# A nanobody against a Sel1 repeat protein, swap by swap

Picture a tryptophan on a helix, its broad ring available to a binding partner and a glutamate right next door. That was the landmark of our site, a mostly helical surface on a Sel1 repeat family protein from an unclassified Candidatus Tectomicrobia bacterium. The binder was a nanobody of 114 residues.

Here is the target, which may be one domain of the full protein: MPARRTPLVLFFPLALLLAGAASPPPGFKEGVAAFRKGDYPAALKAFKTIAEGGLAEAQFNVGVMYRQGLGVKADLAEALKWYRKAADQGHPKAQLNLGTMHARGLGVKEDAAEAFKWHKRAAEQGLAQAQRLVGEAYVRGQGAPRDLILAHAWLTLAKKGGDPEAGALLREVAARLSPADLWEAQRLAEGWEPKRPGGLLIAP

And here is the starting nanobody: QVQLVESGGGLVQAEGSLRLSCLVSGDTFSRSVVGWYRQAPGKQREFVARISSSGITDYADSVRGRFTISKDNSKKTLYLQMGSLQPEDTAVYYCRLLAFGRYWGQGTQVTVSS

Computed backbone of the complex, before any changes:
Amino acid sequence: MPARRTPLVLFFPLALLLAGAASPPPGFKEGVAAFRKGDYPAALKAFKTIAEGGLAEAQFNVGVMYRQGLGVKADLAEALKWYRKAADQGHPKAQLNLGTMHARGLGVKEDAAEAFKWHKRAAEQGLAQAQRLVGEAYVRGQGAPRDLILAHAWLTLAKKGGDPEAGALLREVAARLSPADLWEAQRLAEGWEPKRPGGLLIAP
Amino acid sequence: QVQLVESGGGLVQAEGSLRLSCLVSGDTFSRSVVGWYRQAPGKQREFVARISSSGITDYADSVRGRFTISKDNSKKTLYLQMGSLQPEDTAVYYCRLLAFGRYWGQGTQVTVSS
């Protein structure tokens, strides 16, 4: 079977809404409005002020803007720094993007093990794209020992969560499992629940 | 981190019964596939019984009808009720947890005398 990576979707896009907050902090809506108008220097300035104050969603947005060169010259090392700050706070999209940067050597030396660790943290929070990447890693033994039972379980979750690429790989993995191993993989996926950072989660 | 501690092994007469327990640390027990494996002297480790997060059970043919697996999520404890024991059941019994990671206990000896 051909080796597969995520050629179509490498990174999560900039967050245009503040997830889980009762109201956005001062300046966040202004940053989004500036971004939608194409005033990227103003958007970056607004988000960066908030990001320096510690808001993980703003740190993620600043990381995206440095990666894409929006309002600033593209700078992968700076993007990685901001993603790391958000990822350390449990931001799942930042964890996915940080892991992808390590997987592909973007702004940092390529490191499959580091990529796997960050992708797995995002996958454990229920991010379907990260769940597919973790499943792929288990299929190929990239960053983790090869494990088709775990691959099947993660790919099942990714497909259930709407990842468009998980189904094809899931079928390939299922064909390689014994009936007993398939039973175990299916039962493991059925019992799975997302893990959230402790006090960082805000209920709607 | 996950730790598994088996207990309840010992010496028993043929046709006798034993109940094994496995205490699991950590917060993944209730959502995991948990089970029992055994290894007789000079043989490979083999599957005995397993139970899913929702309680669906699966048994090796050699123990079906004689062994019953169960669990108590509140006590984070997996059980194996072993009945109609035969000398062929003599082995070290291992608890196993599969929770998007693989974890084993240290084992507990079961010896069945004729």

All the structures were modeled, and the effects on binding are estimates that no experiment has tested. Numbering runs sequentially along each chain, without an antibody scheme, so every residue I mention above 114 belongs to the target. A script chose the swaps, and each trial was built on and compared with the best design so far, which I'll call the current lead.

Let me walk you around the starting interface. Our tryptophan was the target's W183, on a helix that also carried E184, R187 and L188. The nanobody's CDR2 lay against that helix, and from CDR1, V33 touched R187 while R31 reached the loop residue E193. In CDR3, F100 sat among hydrophobic target side chains, with R96 and R102 forming salt bridges to E184 and D147.

## The W183 helix and the hydrophobic pocket

We began with R50I/L98K. With these swaps in place, the target was predicted to be engaged less well than by the current lead, our starting design. In CDR2, R50 had rested against W183 and E184, formed a salt bridge with E184 and hydrogen-bonded to the backbone of A180. In CDR3, L98 had leaned on E184 and L188. The variant could not be placed reliably on the target, so I have no new contacts to report. Isoleucine cannot make arginine's polar bonds, and lysine puts a charge beside a target leucine, but either swap could have been responsible.

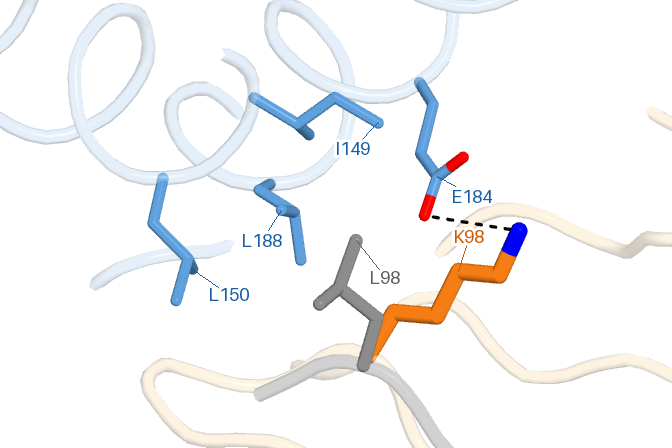
The L98K swap, with the old side chain in gray, the new one in orange and target residues I149, L150, E184 and L188 in blue. Each close-up shows one of several predicted models, with close polar atoms joined by dashes; a bond that most other predictions lack is treated as absent in the text.

For I56V/F100L, the predicted effect on binding was unfavorable. I56, in CDR2, had lain across W183 and R187, while F100 had filled a pocket lined by the target's A153, W154, L157, L188 and W192. Again the model settled on no dependable arrangement. Notice that both swaps kept the hydrophobic character and reduced the size. Perhaps leucine could not fill the space of a phenyl ring, though this pair did not test that alone.

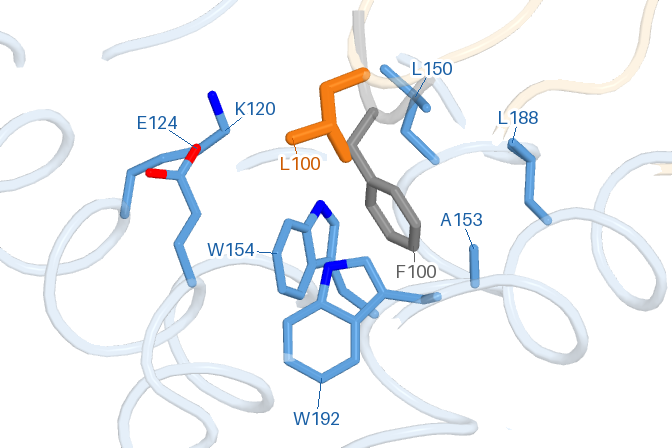
F100L, shown with target residues including A153, W154, L188 and W192.

Under S52I/G101H, modeled binding was worse. The small S52 of CDR2 had sat against the target's R187, and G101 of CDR3 had only grazed L150. Both positions gained bulk, and the variant's placement was too uncertain to read. Crowding is one possible explanation.

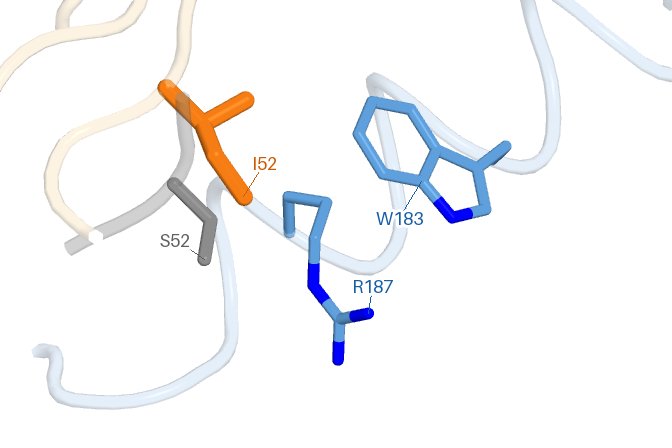
S52I beside the target's W183 and R187.

Next came R50Y/D58Y, and the computed verdict was an impaired binder. R50 and D58 had both contacted W183 from CDR2, and you might expect aromatic rings to suit a tryptophan. Yet no trustworthy complex emerged. The rings may have been too bulky together, or badly oriented for that surface.

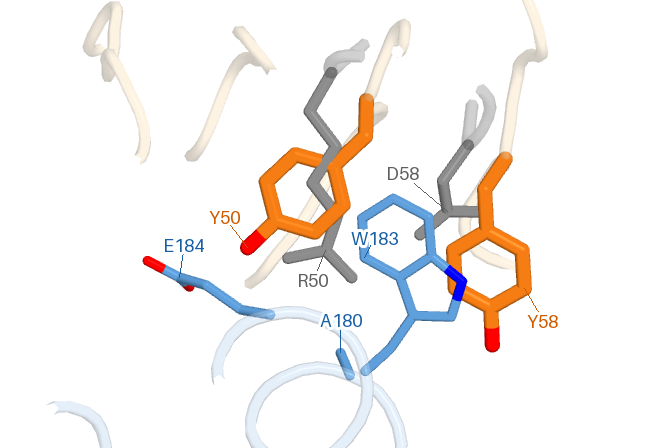
R50Y/D58Y with target residues A180, W183 and E184.

With R50A/T57V in place, the target was expected to be engaged about as well as by the current lead. Alanine kept contact with W183 but gave up the salt bridge to E184 and the hydrogen bond to A180. Nearby in CDR2, position 57 just brushed W183 as either threonine or valine. So R50's polar bonds appeared dispensable, at least in this pairing, and their loss alone was a poor explanation for the earlier setbacks. We still had the starting design as our lead.

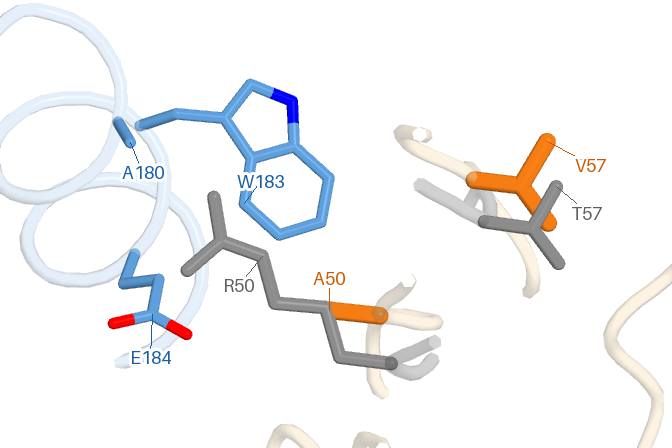
R50A/T57V alongside the target's A180, W183 and E184.

## The charged rim and the CDR1 loop

For I56D/G101E, the predicted effect on binding was favorable. At position 56, hydrophobic contact with W183 and R187 gave way to a salt bridge with R187. At position 101, glutamate replaced glycine's glancing touch on L150 with a salt bridge to the target's K120. Each new acid had found a basic partner, which plausibly explained the gain, although I cannot divide the credit. Both swaps were carried forward in the new lead.

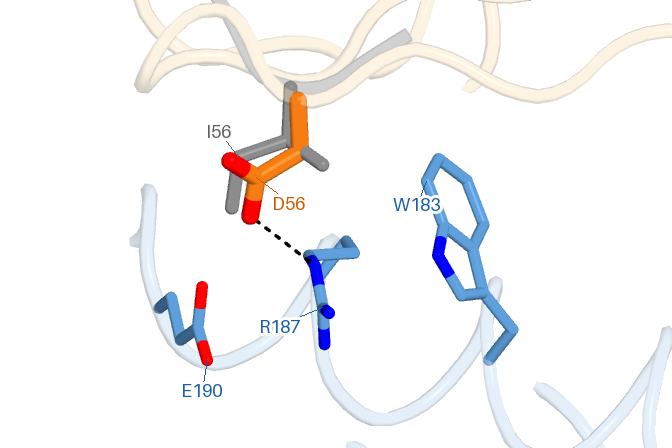
I56D with the target's W183, R187 and E190.

Under S54N, computed binding was essentially unaffected. This CDR2 serine had made no lasting contact with the target, and the longer asparagine only skimmed E190. So marginal a contact apparently added little, and the serine stayed.

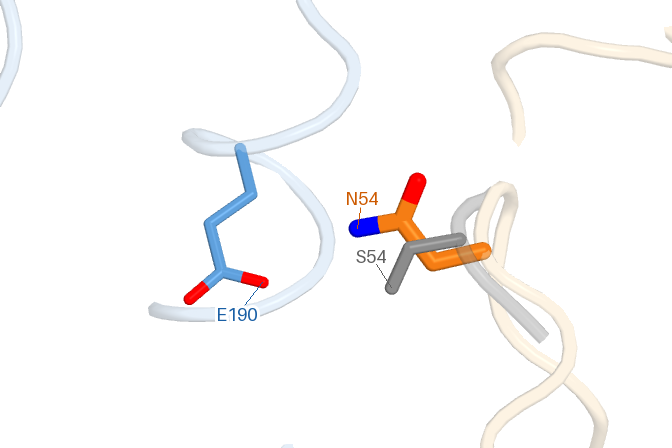
S54N near the target's E190.

Then came the S32G variant. The predicted verdict: a greatly improved binder. Now, this CDR1 position made no persistent contact with the target either before or after, so the contacts do not explain the result. Glycine allows backbone angles that other residues resist, and it may have helped the loop position its neighbors, R31 and V33. That is only a conjecture, but the swap was made alone, so the gain was its own. G32 joined the current lead.

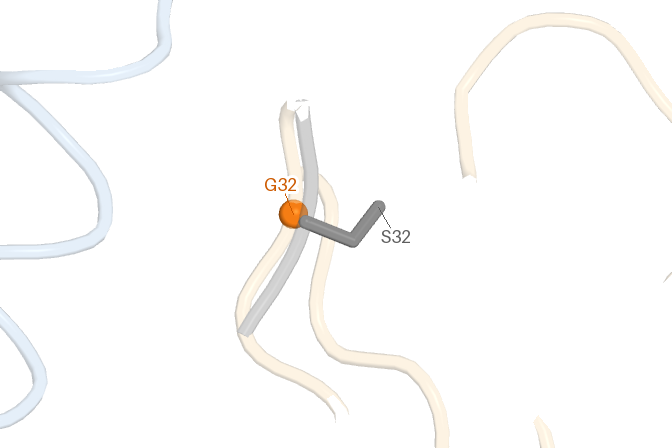
S32G, with no target residue near enough to be drawn.

With D56F/A99F in place, the target was predicted to be engaged less well than by the current lead. D56 had held its salt bridge to R187, though close to the like charge of E190. Phenylalanine removed both the attraction and the possible repulsion, and made only faint contact with W183 and R187. In CDR3, A99 had scarcely reached L188, whereas F99 settled against W192. Meanwhile, the binder's R31 lost its contact with E193. My reading is that those losses outweighed the new aromatic contact, and neither swap was kept.

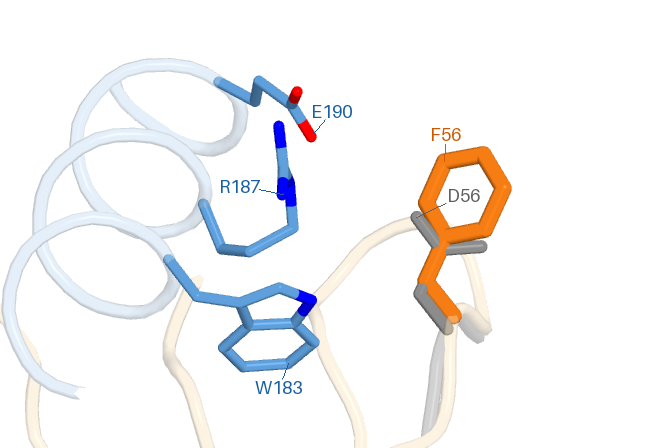
D56F among target residues W183, R187 and E190.

For R31H/S53T, the modeled effect on binding was unfavorable. R31 had lain along E193, but the shorter histidine merely grazed L188 and G191. In CDR2, S53 had lightly touched R187, E190 and G191, and threonine kept only the touches on R187 and G191. Elsewhere, the binder's L98 gained contact with L150, and D56 was no longer close to E190. Those seemingly helpful shifts were not enough. A long, positive side chain may suit the acidic E193, though R31H was never tried alone.

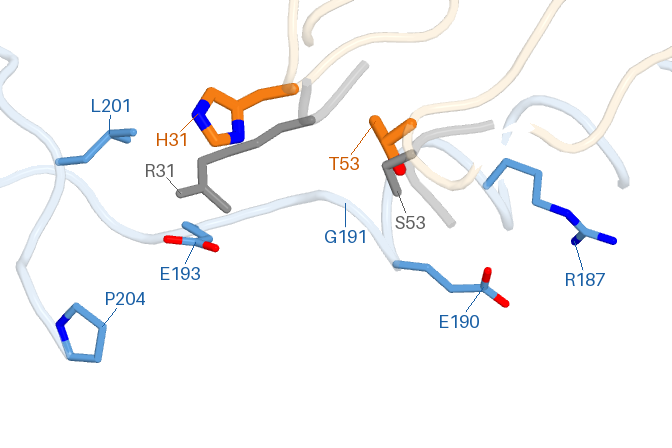
R31H/S53T with target residues including R187, E190, G191 and E193.

## Around E184 and W183

Under R96N, predicted binding was worse. Arginine had reached from the base of CDR3 to form a salt bridge with the target's E184. Asparagine, shorter and neutral, held no stable contact with the target. Because this swap came alone, we could assign the cost to position 96, most likely to the lost bridge. Compare R50, which bridged to the same glutamate yet had seemed replaceable by alanine. Similar contacts need not carry similar weight.

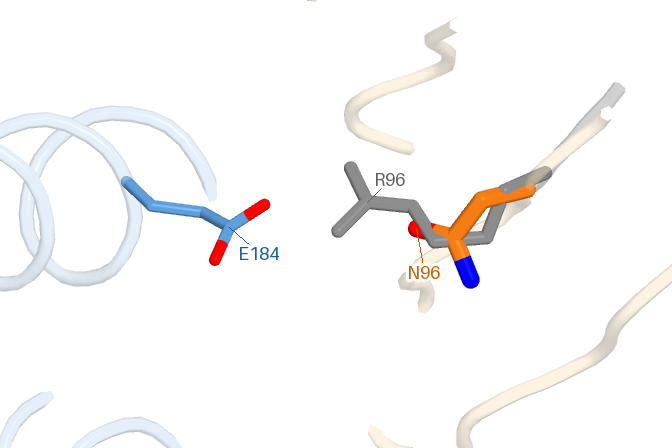
R96N and the target's E184.

Next was T57M, and the computed verdict was a roughly equivalent binder. Methionine only brushed W183, just as threonine did here and valine had earlier. This CDR2 side chain seemed to have little part in the interface, and the current lead kept its threonine.

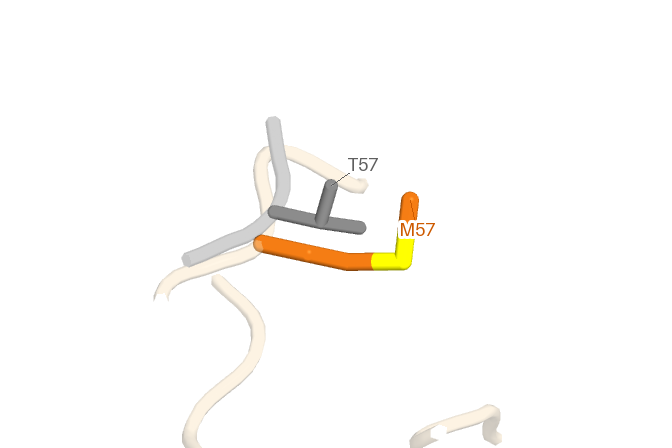
T57M, with no target residue close enough to appear.

## CDR3, the pocket and the W192 loop

With F100W/R102Q in place, the target was predicted to be engaged far less well than by the current lead. Tryptophan kept phenylalanine's contacts with A153, W154, L157, L188 and W192, and also reached A189. Glutamine lost R102's salt bridge to the target's D147 and found no lasting partner. The missing bridge may have been costly, the larger ring may have strained the pocket, or both. Either way, extra hydrophobic contact did not guarantee a better prediction.

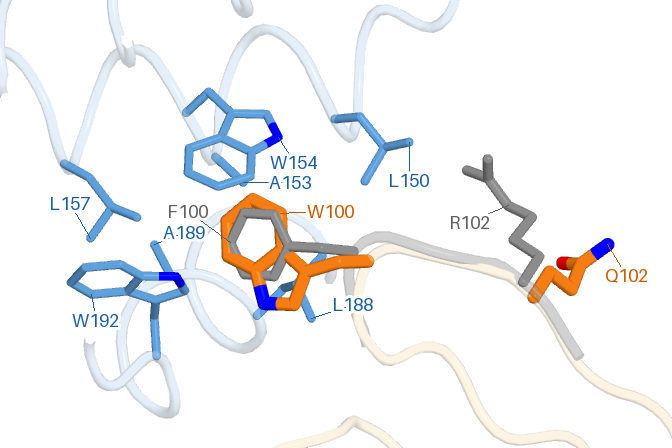
F100W surrounded by target residues including A153, W154, L157, L188, A189 and W192.

For R50P/F100K, the expected effect on binding was strongly unfavorable. Proline still touched W183 and E184, but without R50's salt bridge or hydrogen bond. Lysine left F100's hydrophobic partners behind and lay against the target's E124. The rest of the interface shifted too: the binder's Y37 hydrogen-bonded to E184, F47 met A180 and D56 met W183, while L98 lost E184. Since alanine had been tolerated at position 50, I suspect the vacated pocket, although proline could also have distorted the backbone.

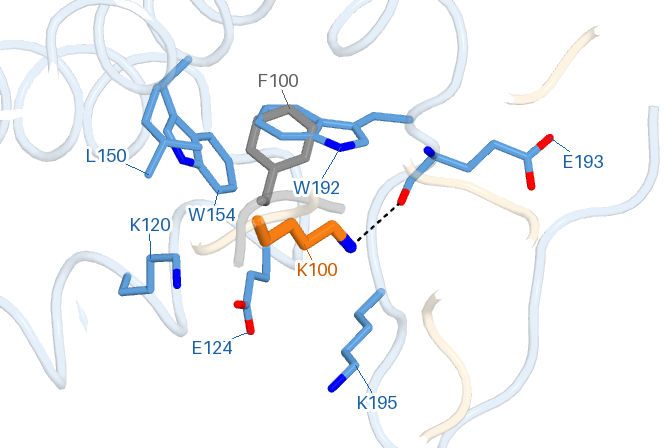
F100K with target residues including E124, W154 and W192.

Under A99Y, modeled binding was better. Where alanine had only grazed L188, tyrosine rested against the target's W192 and hydrogen-bonded to the backbone of E193. Tyrosine offers both an aromatic face and a hydroxyl, which seemed to suit a loop presenting a tryptophan beside accessible backbone. Phenylalanine had also reached W192, but it came paired with D56F, so we cannot say how much the hydroxyl contributed. Y99 was carried forward.

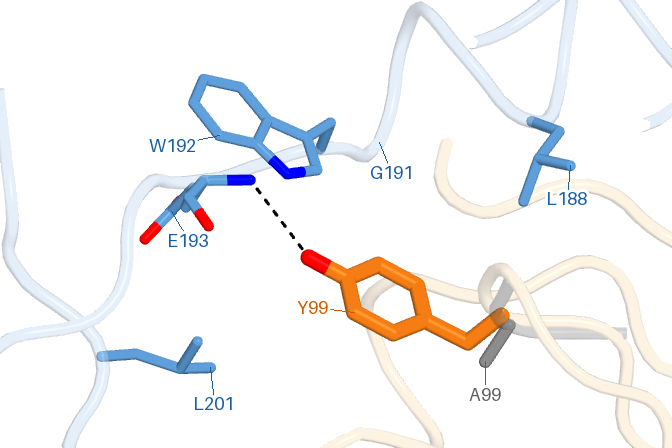
A99Y beside target residues including L188, W192 and E193.

## What this surface wants

The best design overall was the starting nanobody with S32G/I56D/A99Y/G101E. It was predicted to bind far better than the start, and its interface was modeled with confidence. In that complex, the binder's R31 also formed a salt bridge with E193 and touched L201.

Here is its sequence: QVQLVESGGGLVQAEGSLRLSCLVSGDTFSRGVVGWYRQAPGKQREFVARISSSGDTDYADSVRGRFTISKDNSKKTLYLQMGSLQPEDTAVYYCRLLYFERYWGQGTQVTVSS

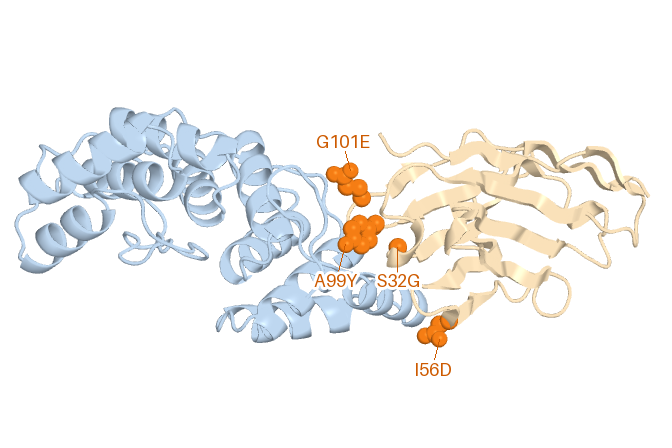
The whole final complex, with the target in pale blue, the binder in pale orange and the side chains that differ from the start as orange spheres.

So what did the predictions favor? At the center, they favored phenylalanine at binder position 100, in the pocket between the target's W154, L188 and W192, with leucine at 98 and tyrosine at 99 beside it. Around that core, they favored matched charges: R96 for E184, R102 for D147, R31 for E193, D56 for R187 and E101 for K120. Of those, only R96 was tested alone. They also strongly favored glycine at 32, for reasons the contacts did not reveal.

Positions 54 and 57 tolerated the swaps we saw, and position 50 appeared to accept alanine. The predictions argued against removing the arginine at 96. More tentatively, because the swaps came in pairs, they argued against changing the size or charge of F100, giving up the other charge partners, or putting bulky side chains at 52 and 58, against the helix that carries W183.